Side-chain edits in a nanobody modelled against an Arthrobacter Hpt domain

The starting design is a 117-residue nanobody (VHH) that sets all three CDR loops against a largely helical, hydrophobic face of an Hpt domain-containing protein from Arthrobacter. Every structure here is computed rather than measured, and each effect reflects how a structure prediction model scores the interface.

Target sequence, possibly one domain of the protein: MAANKRPPLVTWSVLRRLEDEFDDPAPARSFVRDFIAYWDDRYLRLVHTVEGGDAAASLDALLSVRITATMIGATRLARLTADLESTLKRGDLGAVAEGLPEMKDCAAATIRELTRKYVNTER

Starting nanobody: QVQLVESGGGLVQAGGSLRLSCAASGIIVRLNDMAWYRQDPGKQRALVARIYPLGLIKYDDSVKGRFTISRDNAKNTVHLQMNSLKPEDTAVYYCNARDVLTGEDYWGQGTQVTVSS

A model of the two together, with the target as the first chain:
Amino acid sequence: MAANKRPPLVTWSVLRRLEDEFDDPAPARSFVRDFIAYWDDRYLRLVHTVEGGDAAASLDALLSVRITATMIGATRLARLTADLESTLKRGDLGAVAEGLPEMKDCAAATIRELTRKYVNTER
Amino acid sequence: QVQLVESGGGLVQAGGSLRLSCAASGIIVRLNDMAWYRQDPGKQRALVARIYPLGLIKYDDSVKGRFTISRDNAKNTVHLQMNSLKPEDTAVYYCNARDVLTGEDYWGQGTQVTVSS
């Protein structure tokens, strides 16, 4: 009956809570800027480990993406990454490779929303 | 510049306890991977304990149940509580920080722990 609800691109209460852990919003904002700035390199490294058949390195890279996405409230990306981790733990590296384009698109959409609604609001 | 300054090492009798501290600057402990490694002469550094930003912790099997890694986000400090120390725990202990976005590792100067039998 009810459609599966996918997480939003950004769960803003999570990012606000991260800001609140510091008396100053600058550390959280800088972390988000760096997440955006280094994403392409991190994605390419993940692709390299998956295409190279290195399951251990691939799992480490997926864990890194899931943790950092979770920290900033990139909830949809974190969910997709967790699904890829589960797929990899079952030994299906080929299915992980097939899922990487969707992860890339999700990250791009997430980055656009963070850039527009968070980074650029400092002007 | 990232700086990691360890303290709390020393000489202790077997069965005793020590608490190591790592004060970090230039990197935020809450936002990055923090770890303790130890090194015997002539060997590679070996992981003792790691704490991830979301609170996941990994321990080397040889220290599980005896050592506890923790962090104090307000003081930007990581600790290693070492209980039930054995002569085999004798080593130089290093604080490590890994920037979770760049993958860059940073190391402290090391602090000597010596456990006498």
């Amino acid at each position: 009956m009810a459609a599966n609800k996918r997480p939003p691109l950004v769960t803003w209460s999570v990012l606000r809570r991260l800001e609140d852990e510091f008396d100053d919003p600058a550390p959280a904002r800088s972390f988000v800027r760096d997440f955006i700035a280094y994403w392409d390199d991190r994605y390419l490294r993940l692709v390299h480990t998956v295409e190279g058949g290195d399951a251990a390195a691939s799992l480490d890279a997926l864990l890194s993406v899931r943790i950092t996405a979770t920290m900033i409230g990139a909830t949809r990306l974190a969910r997709l990454t967790a699904d890829l981790e589960s797929t990899l733990k079952r030994g299906d590296l080929g299915a992980v490779a097939e899922g990487l384009p969707e992860m890339k698109d999700c990250a791009a959409a997430t980055i656009r929303e963070l850039t527009r609604k968070y980074v650029n609001t400092e002007r | 510049q990232v700086q990691l300054v360890e303290s709390g090492g020393g000489l202790v009798q077997a069965g005793g306890s020590l608490r190591l501290s790592c004060a970090a600057s230039g990197i935020i402990v809450r936002l990055n991977d923090m770890a303790w490694y130890r090194q015997d002469p002539g060997k590679q550094r070996a992981l003792v304990a790691r704490i991830y930003p979301l609170g996941l912790i990994k321990y080397d099997d040889s220290v599980k149940g005896r050592f506890t890694i923790s962090r104090d986000n307000a003081k930007n400090t990581v600790h290693l509580q070492m209980n039930s120390l054995k002569p085999e725990d004798t080593a130089v202990y290093y604080c490590n920080a890994r920037d979770v976005l760049t993958g860059e590792d940073y190391w402290g100067q090391g602090t000597q722990v010596t456990v006498s039998s």

Numbering is sequential along each chain, not by an antibody scheme. In CDR1, I28, R30 and L31 cover the target's L18, F22, P27, F31 and M71, and R30 forms a salt bridge with target E21. In CDR2, P53 and L54 lie against the target's I67, T70 and M71. In CDR3, V100, L101 and T102 meet the target's F31, D34, F35, Y38, R42 and T68. Each round edits the incumbent, the best design so far, and is compared with it.

Round 1 makes L54D in CDR2, which scores above the starting design. The aspartate keeps the leucine's contact with target I67 but gives up T70 and M71. Binder Y52 gains target L63, while binder L31 loses target L18. Trading hydrophobic contact for a charge does not obviously explain the gain, though a small shift in seating may contribute. The variant becomes the incumbent.

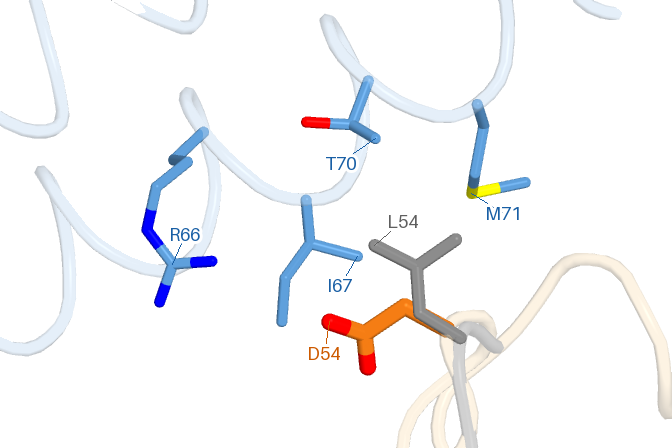
L54D beside target R66, I67, T70 and M71, with the old side chain gray, the new one orange and target residues blue. Throughout, dashed lines are the polar contacts of just the one model drawn; only those that persist from model to model count as bonds in the text.

Round 2 makes I28N/V29I/P53V, and predicted affinity decreases sharply. The variant cannot be placed reliably on the target. Binder I28 had covered target F22 and P27, and binder P53 had met I67 and M71, whereas V29 had no consistent contact. A polar residue at 28 or the loss of proline's rigidity could be responsible.

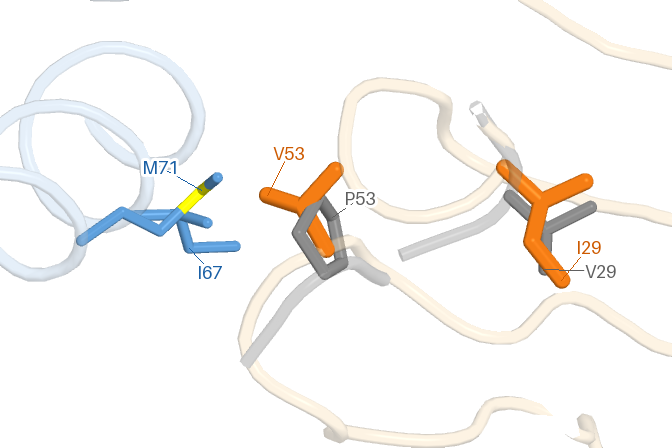
P53V and V29I overlaid on the earlier pose, with target I67 and M71.

Round 3 makes R30E in CDR1, which is far inferior by the score. No dependable binding arrangement emerges. The arginine had rested against target F22 and paired with E21, so a glutamate probably replaces attraction with repulsion. As a lone edit, it shows how sensitive this position is.

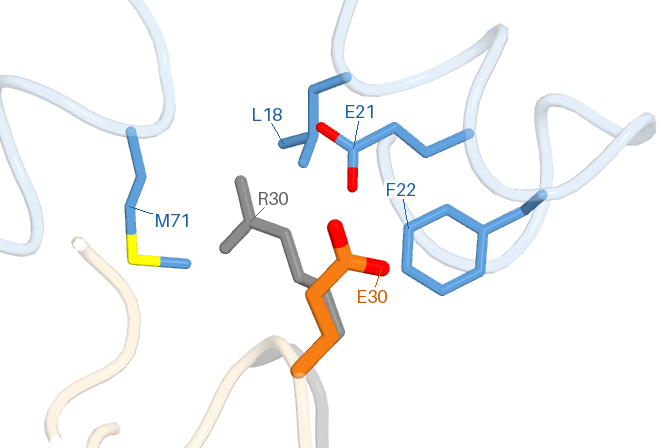
R30E overlaid on the earlier pose, with target L18, E21, F22 and M71.

Round 4 makes L101F/T102S in CDR3, and the pair is predicted to bind better. The phenylalanine retains the leucine's contacts with target F31, D34, F35, R42 and T68 and adds Y38, which the serine also touches, as the threonine did. Binder L31 moves from target M71 to P27. A larger ring plausibly suits this aromatic pocket, although neither edit is tested alone. Both are carried forward.

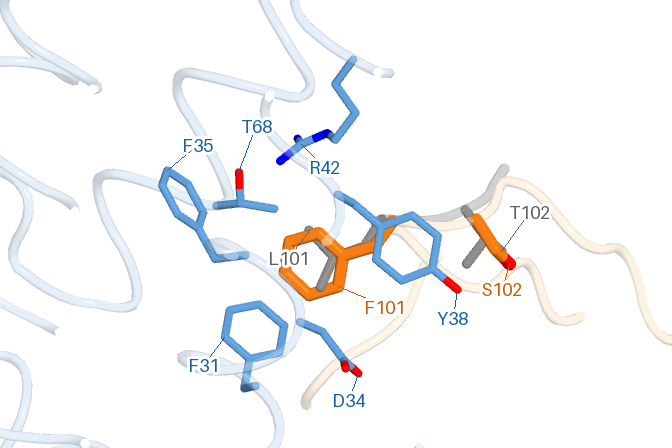
L101F and T102S among target F31, D34, F35, Y38, R42 and T68.

Round 5 makes R30S/P53K/F101V, which is predicted to be severely damaging. The binder's position becomes uncertain. Serine cannot form the salt bridge to target E21, lysine brings charge to the site by target I67 and M71, and valine is probably too small for the aromatic pocket. Any of these might suffice.

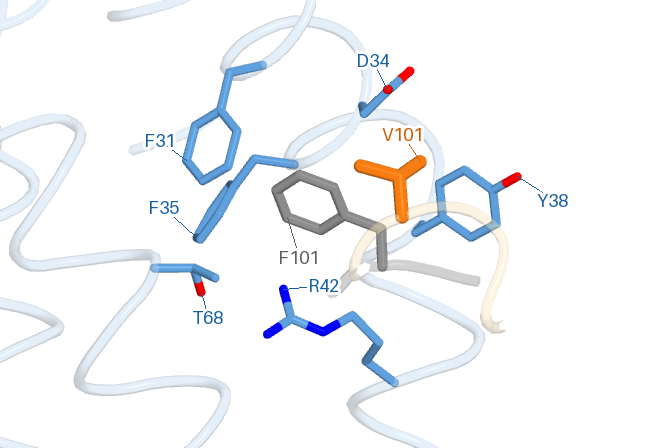
F101V overlaid on the earlier pose, with target F31, D34, F35, Y38, R42 and T68.

Round 6 makes R30G/S102T and scores far below the incumbent. Again the complex is not reliably modelled. Threonine at 102 sat against target Y38 in earlier designs, so suspicion falls on the glycine, which offers no side chain to target E21 or F22.

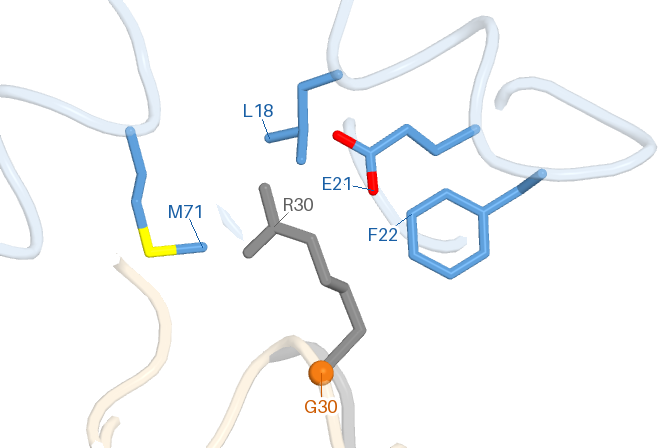
R30G overlaid on the earlier pose, with target L18, E21, F22 and M71.

Round 7 makes L31F/P53F/V100N, and the variant is predicted to bind much worse. The new ring at binder position 31 adds target L18 and M71, and the one at 53 adds T68. However, the asparagine loses the valine's hold on target F31 and T68, binder Y52 leaves target L63 and I67, and binder L56 leaves L63. The added bulk may lever the rest of CDR2 away.

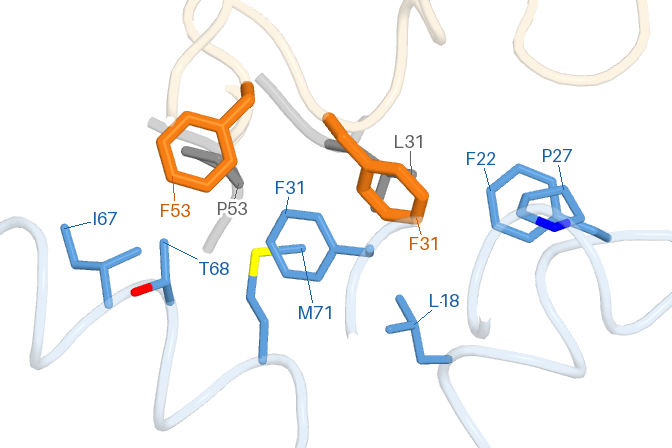
L31F and P53F with target L18, F22, P27, F31, I67, T68 and M71.

Round 8 makes R30E/S102Y, and predicted affinity decreases steeply. No trustworthy placement is found. Glutamate near target E21 had this effect alone in round 3, so little can be learned about a tyrosine next to target Y38.

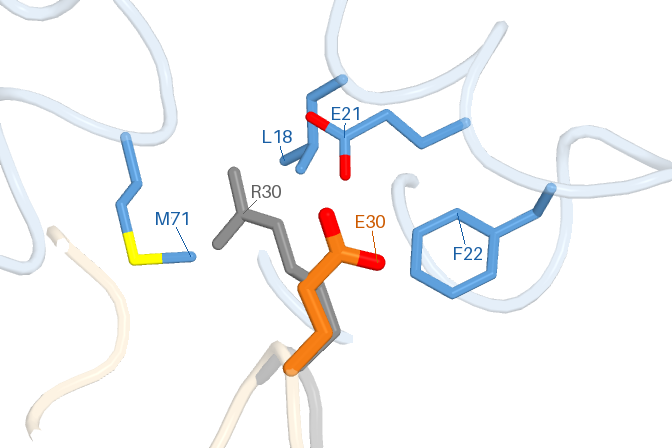
R30E overlaid on the earlier pose, with target L18, E21, F22 and M71.

Round 9 makes Y52R/D54P/F101S, a combination far inferior by the score. The arginine trades target L63 for a salt bridge with D60, and both it and the proline still touch I67. The serine keeps only target D34 and Y38 from the phenylalanine's pocket. The backbone of binder V100 gains a hydrogen bond to target R42, but binder L56 loses L63 and binder D99 approaches the like-charged target D34. The new polar bonds apparently cannot repay the lost hydrophobic burial.

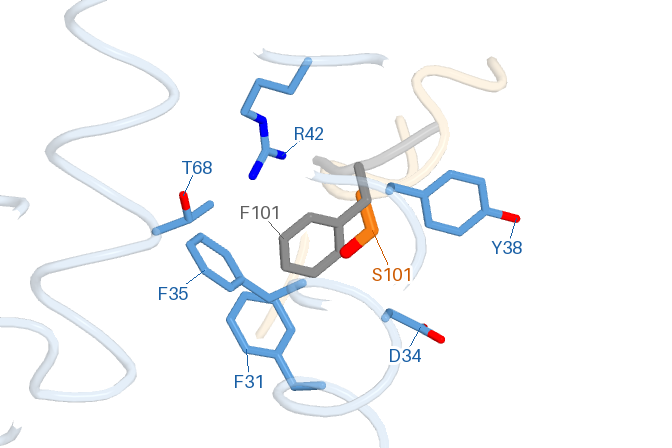
F101S among target F31, D34, F35, Y38, R42 and T68.

Round 10 makes I28F/D54L/V100P, which is superior by the score. Binder F28 covers target F22 and P27 as the isoleucine did, and the restored L54 regains target T70 and M71. The proline keeps target T68, loses F31 and gains a backbone hydrogen bond to S64, while binder D99 comes close to target D34. A broader hydrophobic surface and a stiffer CDR3 may both help, but leucine's return need not be the cause, since aspartate scored higher in round 1. This variant is the new incumbent.

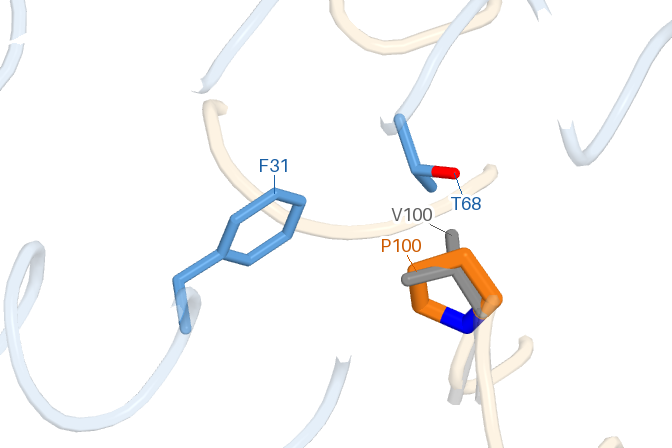
V100P beside target F31 and T68.

Round 11 makes F101H, which scores about level with the incumbent. The histidine holds target F31, D34, F35 and Y38 but not R42 or T68, and binder P100 picks up target F31. A smaller, more polar ring thus seems adequate if it still meets the aromatic residues. The incumbent keeps its phenylalanine.

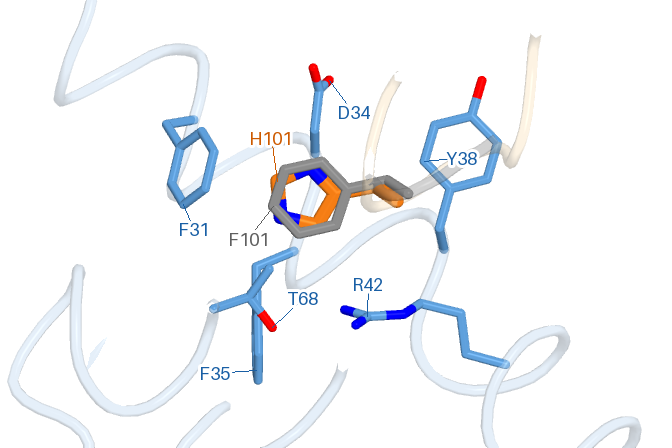
F101H among target F31, D34, F35, Y38, R42 and T68.

Round 12 makes R30N/L54R/P100N, and the predicted damage is large. The binder has no well-defined placement. The edits remove the charge that paired with target E21, the leucine against target I67, T70 and M71, and the proline by target S64 and T68. Their shares cannot be separated, though the result fits the other losses of R30.

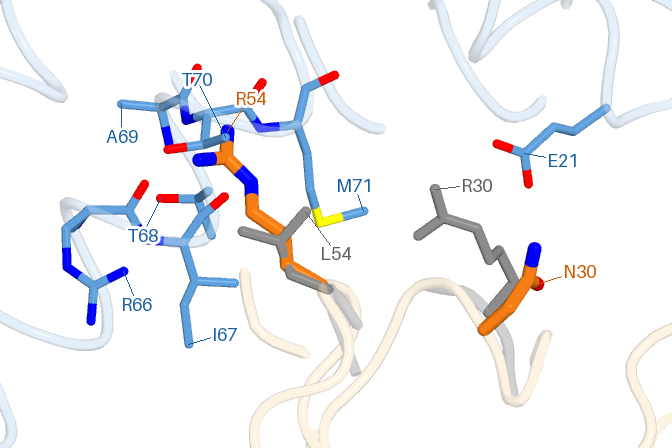
R30N and L54R overlaid on the earlier pose, with target E21, R66, I67, T68, A69, T70 and M71.

Round 13 makes P53F/L54I/S102I, which is predicted to bind far worse. Binder F53 adds target F31 and T68, and binder R30 gains M71. Binder I54 keeps only target I67, and I102 stays on Y38. As in round 7, binder Y52 and L56 lose their target contacts, which suggests that the shared P53F displaces CDR2.

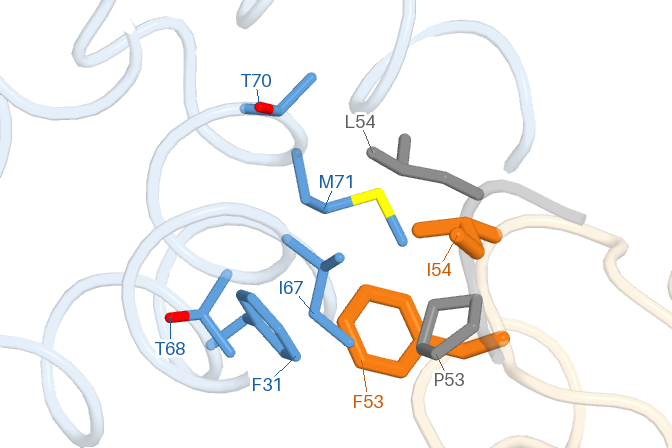
P53F and L54I with target F31, I67, T68, T70 and M71.

Round 14 makes R30E/F101Q and scores well below the incumbent, by a wide margin. The docking is too uncertain for contacts to be read. Glutamine removes the ring from the pocket around target F35 and Y38, but the charge reversal near target E21 could account for the result alone.

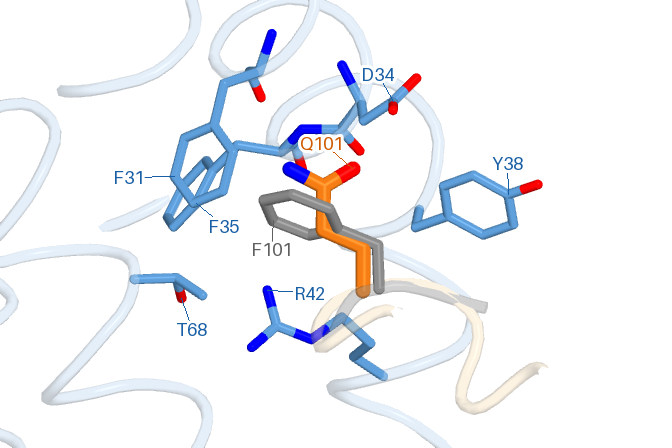
F101Q overlaid on the earlier pose, with target F31, D34, F35, Y38, R42 and T68.

Round 15 makes Y52R/F101H, and predicted affinity decreases greatly. No reliable complex results. Because F101H alone is tolerated in this incumbent, the arginine is implicated, by itself or together with the histidine. It puts a flexible, charged side chain where tyrosine covered the hydrophobic target L63 and I67.

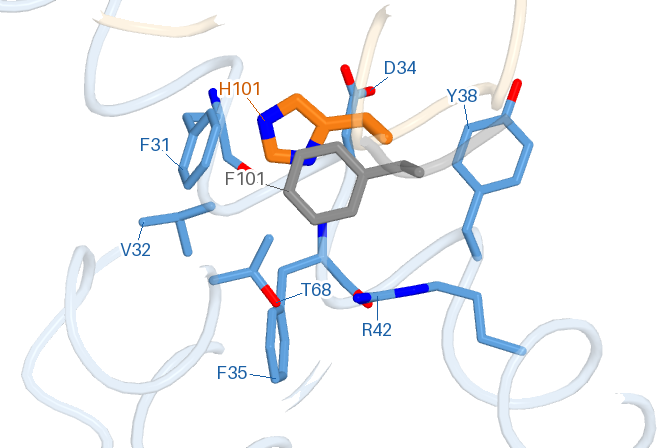
F101H overlaid on the earlier pose, with target F31, V32, D34, F35, Y38, R42 and T68.

Round 16 makes L31F/Y52W, which is inferior by the score. Binder F31 again adds target L18 and M71, and the tryptophan keeps target L63 and I67. Binder R98 forms a salt bridge with target D60, the backbone of binder F101 bonds to target R45, and binder D99 moves away from target D34. These seemingly favorable changes do not explain the decline.

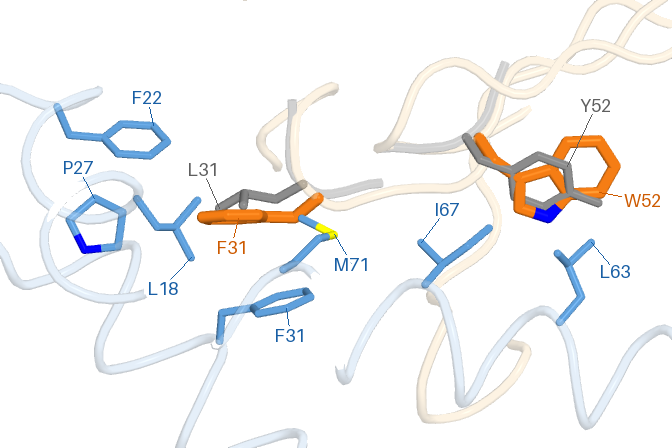
L31F and Y52W with target L18, F22, P27, F31, L63, I67 and M71.

The best design overall is that of round 10, which differs from the start by I28F/V100P/L101F/T102S. It is predicted to bind far better than the starting design, with a confidently modelled interface.

Final nanobody: QVQLVESGGGLVQAGGSLRLSCAASGIFVRLNDMAWYRQDPGKQRALVARIYPLGLIKYDDSVKGRFTISRDNAKNTVHLQMNSLKPEDTAVYYCNARDPFSGEDYWGQGTQVTVSS

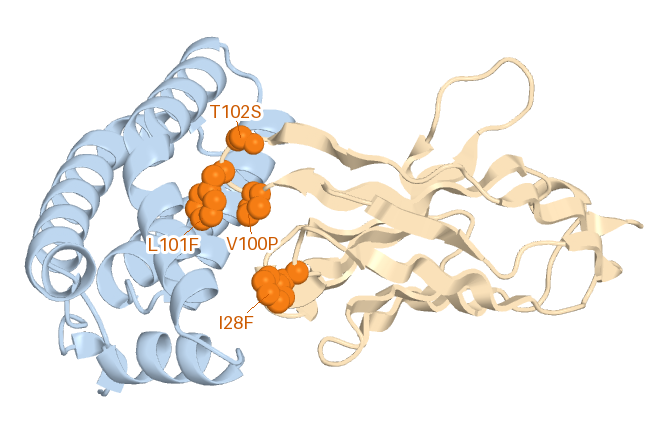
The final complex, with the target pale blue, the binder pale orange and side chains that differ from the start as orange spheres.

For this target, the predictions favor hydrophobic coverage anchored by a salt bridge. In CDR1, they favor arginine at 30 against target E21 and F22, flanked by a hydrophobic residue at 28 and leucine at 31. In CDR2, they favor tyrosine at 52 and leucine at 56 over target L63, with a compact proline at 53 against target I67 and M71, while 54 accepts leucine or aspartate. In CDR3, they favor proline or valine at 100 by target T68, phenylalanine or histidine at 101 among target F31, F35 and Y38, and a small hydroxyl side chain at 102.

The clearest thing to avoid is replacing R30, since every variant that does so scores far lower. Mostly on the evidence of combined edits, the predictions also disfavor arginine at 52, phenylalanine at 31 or 53, asparagine at 100, and valine, serine or glutamine at 101. Extra contacts from a larger side chain do not by themselves make a better-scoring design.